Substitutions in a minibinder against a ribosomal-protein-alanine N-acetyltransferase

The starting design was a helical minibinder of 65 residues, modelled against the ribosomal-protein-alanine N-acetyltransferase of Donghicola tyrosinivorans. All structures and binding effects described here were computed, and experiments might show something different.

Target sequence: MDFSKHLETDRLILQPPVHGDLLFIYRLLRNRYTRRFLGGPLSHRCAMARAQSYLSPPEGSGLWMAKARQGKRLGLVYLTPHSDGTDMEVSYQFHPAAWGRGYGQEAVSAVLHQAALPRVIAETQQSNLRSVRLLEALGMHEIDRLLRFGAQQVIYATA

Starting binder sequence: DDDDDDFTEEELEDIYQAFLILMEDYEPSSKKLSEEKKRKMFKYWIKALTKEGKSVPEVLKELFQ

The two are predicted to dock like this:
């Protein structure tokens, strides 16, 4: 199923990443604060390769660059098939300069509303309080916990 | 100003290392270029990616054509 490629909110424009977004994406993948709960910064080579891959996402996935209406890049939202084979998973990464303004909640809420899926899950480390609070503010609830690489993960769901 | 992707010096050095990796993958002989020339090529490369929206392969081809 194809997702809408263009979304707008009160403060944001959400669009598929384009070539001009490459170095911003690379920056997120290299940033220790953005990646703190995701295993840390990727290597230079891996970060560039992954940033380039986001310009051509796999079929069945949605990726959006979240921008302020005046064009400033803020972060990414992903909606991808989960490895459990049945659920769609939402993830997001916002540059630290964009934190504390409700941009993440606004962007993810728009993606979930447009997708109108029966259920979407999200996984985050329990200690990632910013992410936990965002998911709860979206009305998602905890459905599972598990241990990954020594870190306690919490699985949230919309339904 | 009108630049929506201001990079810090630290971020620019990170990007420069990625550029060197990509440039050497594309053209191995580029490893022999002076640091001065690599920095000049990097300034062109980063502008082409960020201001002109060109792809990495497109700009690498331009640098070595």
């Amino acid at each position: 199923m194809d997702f809408s490629k263009h979304l707008e909110t009160d403060r944001l424009i959400l669009q598929p990443p384009v070539h001009g977004d490459l170095l911003f994406i690379y920056r997120l993948l290299r940033n220790r604060y953005t990646r703190r709960f995701l295993g840390g910064p990727l290597s230079h080579r891996c970060a560039m390769a992954r940033a380039q891959s986001y310009l051509s996402p796999p079929e069945g996935s949605g990726l959006w660059m979240a921008k302020a209406r005046q064009g400033k890049r803020l972060g990414l939202v992903y909606l991808t098939p989960h490895s459990d084979g049945t659920d769609m998973e939402v993830s997001y990464q916002f540059h630290p300069a964009a934190w504390g303004r409700g941009y993440g909640q606004e962007a993810v809420s728009a993606v979930l509303h447009q997708a109108a899926l029966p259920r979407v899950i999200a996984e985050t480390q329990q200690s990632n309080l910013r992410s936990v609070r965002l998911l709860e503010a979206l009305g998602m609830h905890e459905i599972d916990r598990l241990l990954r690489f020594g870190a306690q993960q919490v699985i949230y769901a919309t339904a | 100003d009108d630049d929506d992707d201001d990079f810090t010096e630290e971020e620019l050095e990170d990007i420069y290392q990625a550029f060197l990796i990509l440039m050497e993958d594309y053209e191995p002989s580029s490893k022999k270029l002076s640091e001065e020339k690599k920095r000049k090529m990097f300034k062109y490369w980063i502008k082409a990616l960020t201001k002109e929206g060109k792809s990495v392969p497109e700009v690498l081809k331009e640098l070595f054509q």

The binder sat on a mostly helical surface of the target, using its first and third helices. Its Phe7, Ile15, Trp45, Ile46, Leu49 and Thr50 gathered around target Leu23. Along the first helix, Ala18 lay against target Tyr26, Gln17 against target His44, and Leu22 against target Met48. Binder Asp4, Glu11, Asp14 and Asp25 formed salt bridges with target Arg73, Arg27, Arg30 and Arg45, respectively. Each new design was made from the best one so far, called the baseline, and compared with it.

1. Phe7Tyr and Ala18Tyr together made predicted binding much weaker. In the binder's opening loop, Tyr7 kept the phenylalanine's contacts with target Leu23 and Arg27 and added a hydrogen bond to the backbone of target Phe24. On the first helix, Tyr18 touched target Met48 as well as Tyr26. These added contacts did not explain the loss, and the design was set aside.

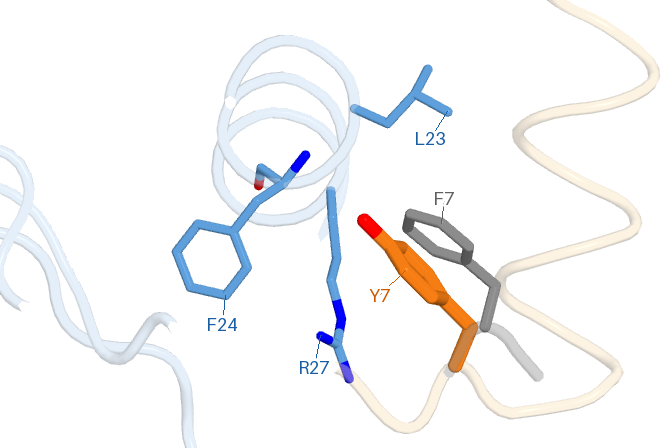
Phe7Tyr beside target Leu23, Phe24 and Arg27, with the old side chain in gray, the new one in orange and target residues in blue. These views use one predicted model apiece and draw its polar contacts as dashes; some don't hold up in repeat predictions, and the text doesn't count them.

2. Lys61Glu left predicted binding about the same. Neither side chain at this fourth-helix position made steady contact with the target, which probably explained why reversing the charge mattered so little. The baseline stayed as it was.

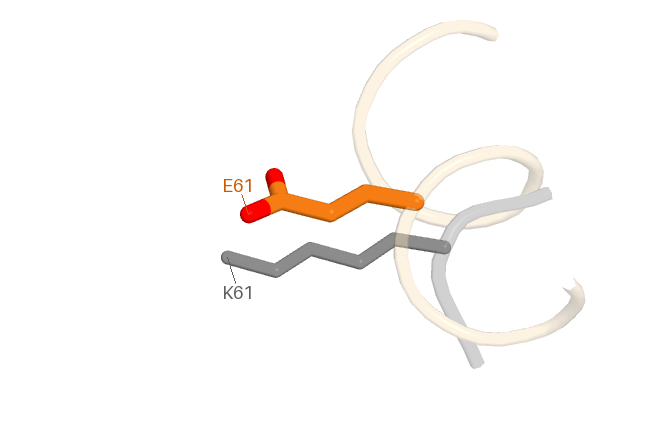
Lys61Glu, with no target residue near enough to draw.

3. With Glu11Leu and Leu22Lys, the modelled interface deteriorated sharply. The binder could no longer be placed reliably, so its new contacts were unknown. Leucine could not replace the salt bridge from Glu11 to target Arg27, and lysine put a charge where a hydrocarbon side chain had met target Met48. Either could have contributed, and neither was kept.

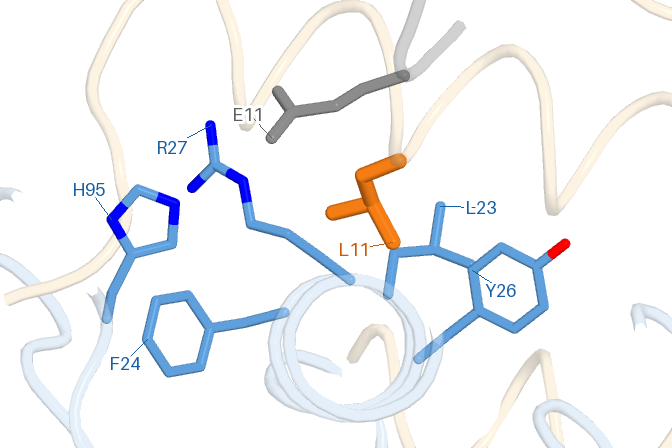
Glu11Leu laid onto the baseline pose, with target Leu23, Phe24, Tyr26, Arg27 and His95.

4. Predicted binding was weaker with Asp14Glu and Gln17Glu. Binder Glu14 retained the salt bridge to target Arg30 and the backbone hydrogen bonds to target Tyr26 and His44, while Glu17 still lay against that histidine. Elsewhere, binder Trp45 left target Leu23 and binder Val56 reached target Gln52, but the same exchange had cost nothing in design 2. The contacts offered no clear reason for rejecting this pair.

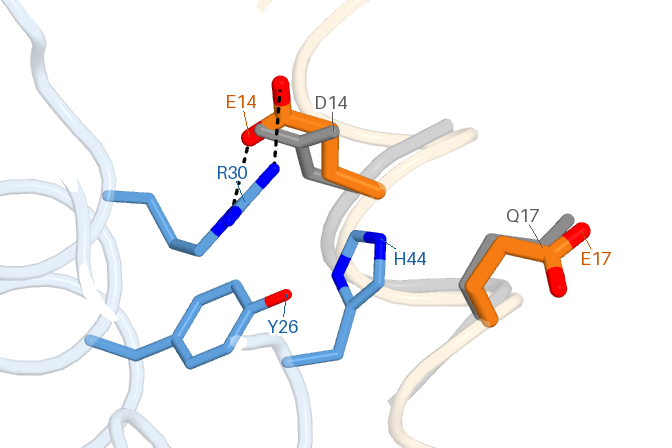
Asp14Glu and Gln17Glu with target Tyr26, Arg30 and His44.

5. Combining Asp4Met with Glu11Leu weakened predicted binding. Met4 lost the aspartate's contacts with target Gly71 and Arg73, and Leu11 touched target Arg27 without being able to form a salt bridge. The binder shifted, and its Phe7 came away from target Leu23 and Arg27. Removing two charge pairs at once may have loosened the opening loop. Both substitutions were dropped.

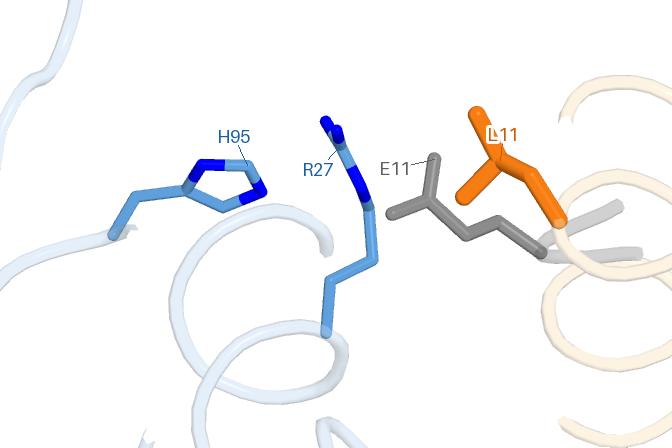
Glu11Leu with target Arg27 and His95.

6. Glu11Gln with Ser55Asp caused a large deterioration in the modelled interface. No dependable binding arrangement emerged. The first substitution removed the charge that had paired with target Arg27, and the second added one to a binder loop that had touched target His19. Their effects could not be separated, and the baseline stood.

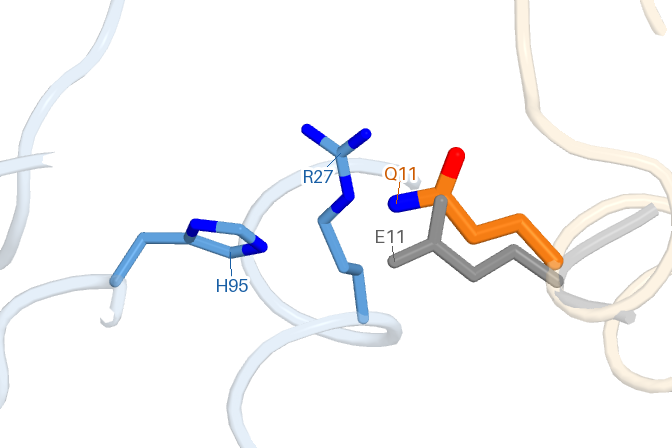
Glu11Gln superimposed on the baseline pose, with target Arg27 and His95.

7. Ser55Asn made no appreciable difference to predicted binding. The asparagine rested against target His19 as the serine had, and neighbouring binder Val56 picked up target Gln52. This loop position appeared to accept either neutral, polar side chain. The baseline kept serine.

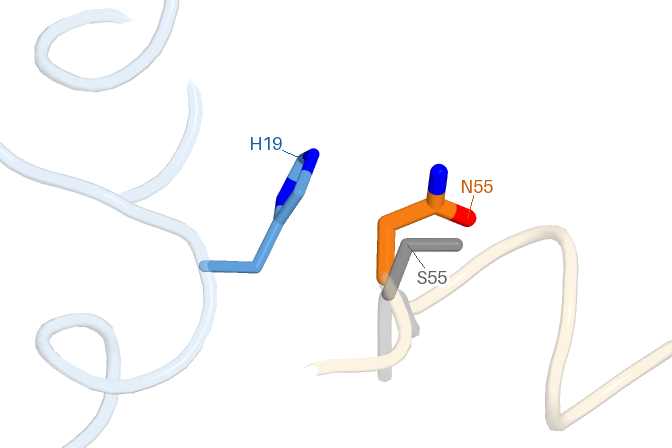
Ser55Asn next to target His19.

8. The modelled interface was essentially unchanged by Asp5Ser. In the binder's acidic opening loop, Asp5 had only grazed target Arg73, and Ser5 found no lasting partner. There was apparently little to lose here, and the substitution was not adopted.

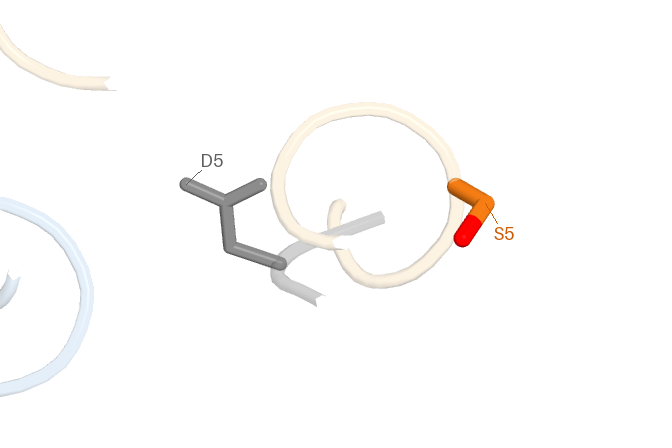
Asp5Ser, with the old binder laid onto the new pose and no target residue in drawing range.

9. Leu49Met gave about the same predicted binding. On the third helix, the flexible methionine met target Leu22, whereas the leucine had met target Leu23. Binder Thr50 also lost target Leu23, while binder Ile21 gained target Arg45 and binder Asp4 gained a hydrogen bond to the backbone of target Arg73. The gains and losses seemed to balance, and the baseline was retained.

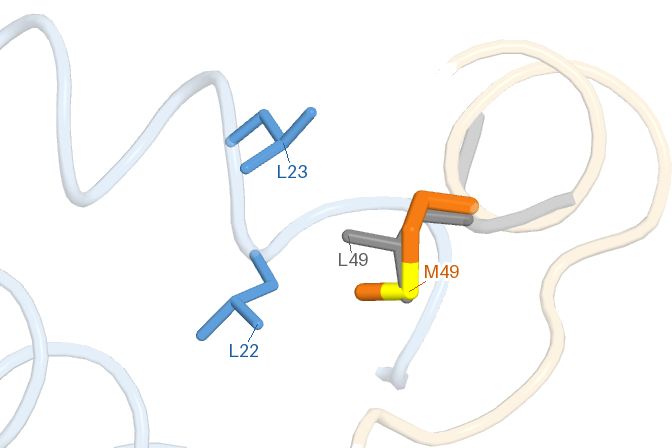
Leu49Met with target Leu22 and Leu23.

10. With Asp4Tyr and Leu22Ala, predicted binding held roughly level. Neither new side chain touched the target consistently, so the salt bridge to target Arg73 and this position's packing on target Met48 were both given up. Those contacts therefore looked dispensable in this setting, although the pair was not carried forward.

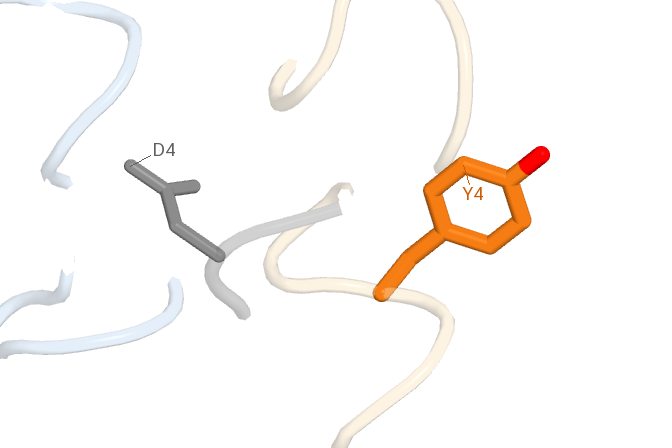
Asp4Tyr, with the old binder placed on the new pose and no target residue close enough to show.

11. Ala18Glu made predicted binding far weaker. The model no longer settled on a trustworthy position for the binder. Ala18 had pressed its methyl group against target Tyr26, and a longer, charged side chain probably could not fit there while staying hydrated. Alanine was kept.

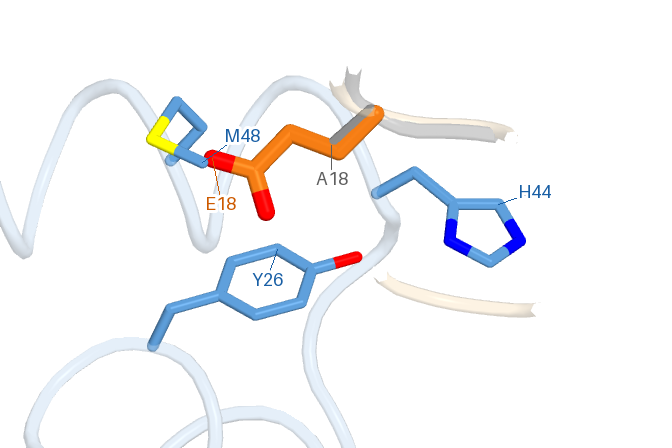
Ala18Glu laid onto the baseline pose, with target Tyr26, His44 and Met48.

12. Leu49Val improved the modelled interface. The shorter, branched side chain still packed against target Leu23. On the first helix, Asp14 traded its packing on target His44 for additional hydrogen bonds to that residue and target Tyr26, and binder Ile21 reached target Arg45. Less bulk at position 49 may have let the binder settle more favorably. This design became the baseline.

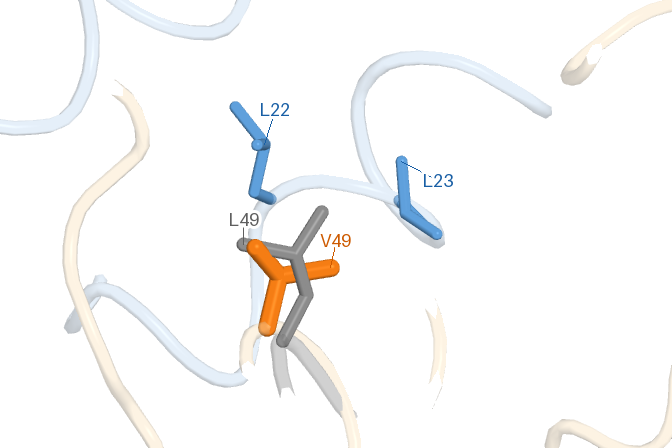
Leu49Val with target Leu22 and Leu23.

13. Glu11Ile and Lys43Arg left predicted binding much as it was. Ile11 replaced the salt bridge to target Arg27 with packing, while third-helix position 43 stayed clear of the target with either basic residue. Binder Asp6 lost its backbone hydrogen bond to target Arg27, and binder Trp45 gained target Met48. Nonpolar contact with the arginine's long side chain seemed an adequate substitute for the charge pair, but the baseline did not change.

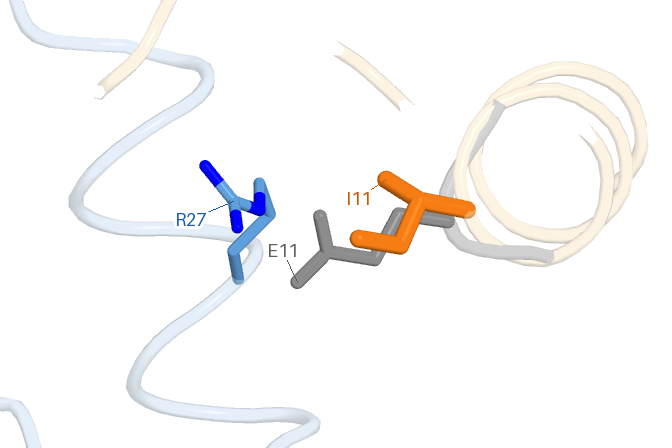
Glu11Ile beside target Arg27.

14. The modelled interface deteriorated severely with Asp14Asn. Binder Asp14 had formed a salt bridge with target Arg30 and hydrogen bonds with target Tyr26 and His44, whereas the asparagine design could not be positioned with any certainty. Because the two side chains are nearly the same size, the carboxylate's charge and ability to accept hydrogen bonds were probably what mattered. Aspartate stayed.

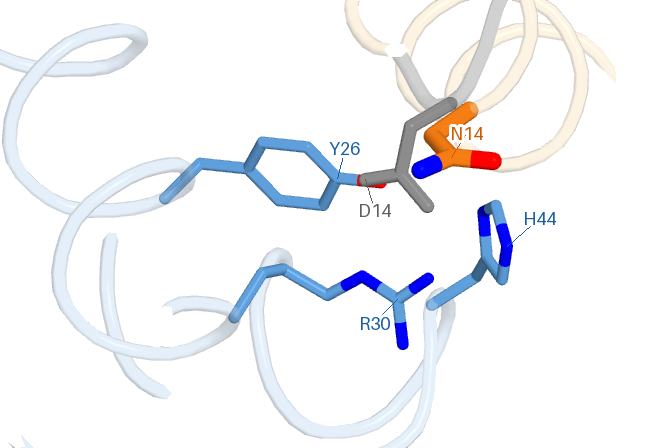
Asp14Asn with target Tyr26, Arg30 and His44.

15. Predicted binding was stronger with Glu11Ile and Thr50Asn. Ile11 again packed against target Arg27, and on the third helix Asn50 touched target Leu23 as the threonine had. The opening loop lost contacts with target Arg27, Lys72 and Arg73, so the contacts did not account for the gain. Comparison with design 13 pointed toward Asn50, but it was never tested alone. Both substitutions joined Val49 in the new baseline.

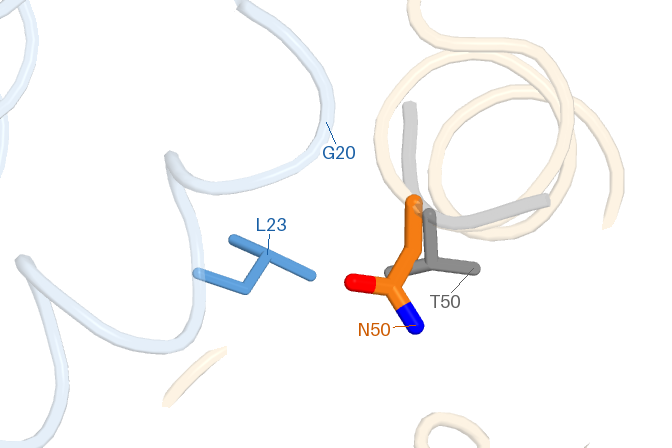
Thr50Asn with target Gly20 and Leu23.

16. Phe7Tyr by itself weakened predicted binding greatly. Phe7 had packed against target Leu23 and Arg27, but Tyr7 held neither, and the binder moved. Binder Asp14 lost a hydrogen bond to target Tyr26, Ile15 lost its packing on that ring, and Ala18 left target Met48. The added hydroxyl seemed to suit this site poorly, even in design 1, where it had found a partner. The baseline kept phenylalanine.

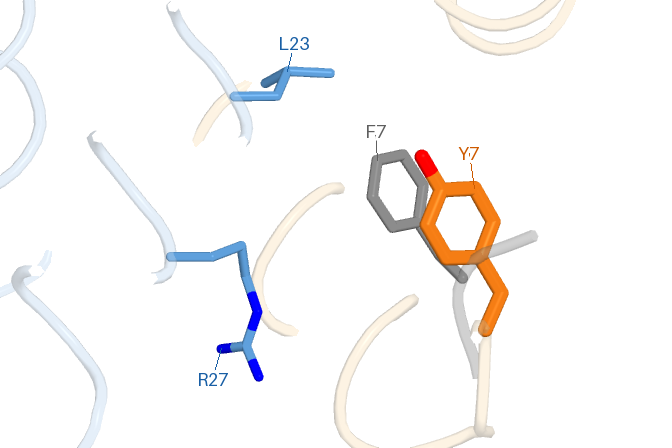
Phe7Tyr with target Leu23 and Arg27.

17. Val49Leu together with Asn50Ser produced much weaker predicted binding. Both positions had packed against target Leu23, but Leu49 now only brushed it and Ser50 made no steady contact. Binder Ile15 also lost that leucine, and binder Ala18 lost target Met48. The cluster around target Leu23 appeared to have loosened, though the two substitutions' shares were unknown. Neither was retained.

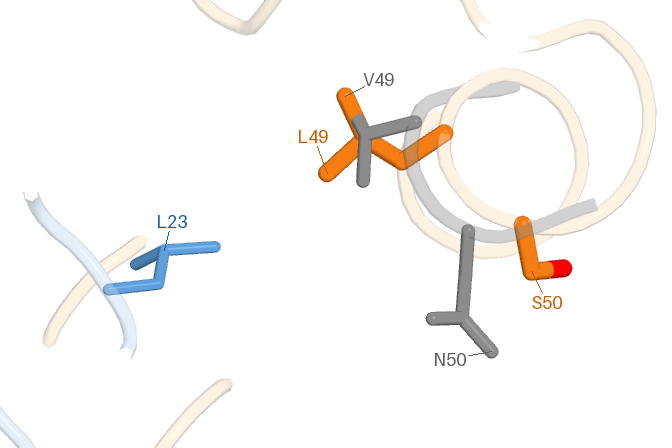
Val49Leu and Asn50Ser beside target Leu23, with the old binder laid onto the new pose.

18. Lys32Leu had no real effect on the modelled interface. This second-helix position had no stable contact with the target before or after, so the new hydrophobic side chain presumably had nothing on the target to pack against. The baseline stood.

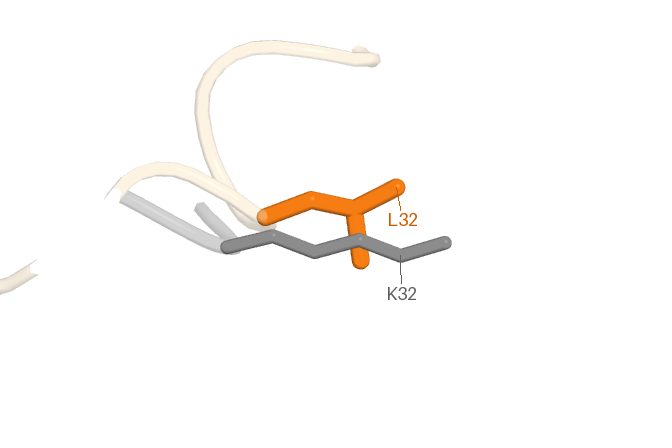
Lys32Leu, with no target residue near enough to include.

19. With Asp2Asn and Phe7Tyr, predicted binding became far weaker. Binder position 2 stayed out of steady contact in both forms. Tyr7 kept target Arg27 but lost target Leu23, and the binder shifted, losing the same first-helix contacts with target Tyr26 and Met48 as in design 16. That resemblance suggested tyrosine was again the cause, and the pair was discarded.

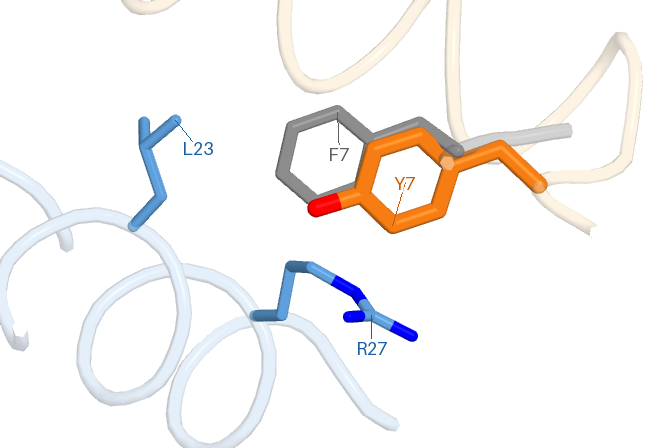
Phe7Tyr shown against target Leu23 and Arg27.

The best design overall was design 15, which carried Glu11Ile, Leu49Val and Thr50Asn. Its modelled interface was confidently placed, and its predicted binding was stronger than that of the starting design.

Final binder sequence: DDDDDDFTEEILEDIYQAFLILMEDYEPSSKKLSEEKKRKMFKYWIKAVNKEGKSVPEVLKELFQ

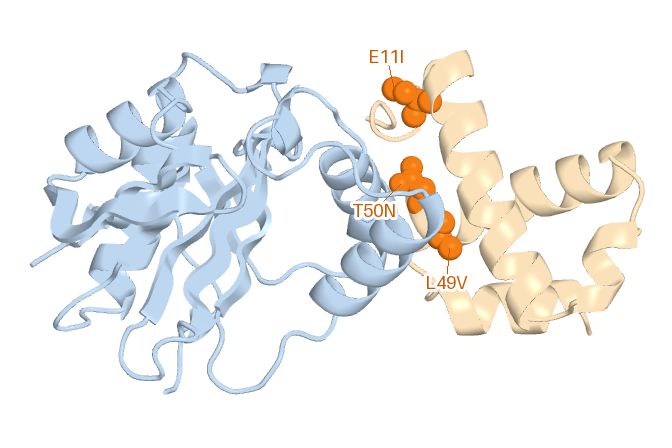
The whole final complex, with the target in pale blue, the binder in pale orange and the side chains that differ from the start as orange spheres.

The predictions favored a binder that enclosed target Leu23 in a mostly nonpolar cluster, formed here by Phe7, Ile15, Trp45, Ile46, Val49 and Asn50. Position 7 did best with phenylalanine, and position 49 did better with compact valine than with leucine or methionine. Asparagine at position 50 was favored in combination with isoleucine at position 11, which packed on target Arg27 without needing a charge.

At target Tyr26 and Arg30, the predictions favored a carboxylate at binder position 14, with aspartate the best supported, and a small alanine at position 18. The binder's salt bridge from Asp25 to target Arg45 was present at both start and finish but was never tested. Binder positions 5, 32 and 61, which had little or no contact, tolerated the changes tried, as did positions 4 and 22 when changed to tyrosine and alanine together.

The clearest things to avoid, according to the predictions, were tyrosine at binder position 7, asparagine at 14 and glutamate at 18. Tyr18, Lys22, Asp55 and Ser50 appeared only in pairs with much weaker predicted binding, so they remained suspect without being individually implicated.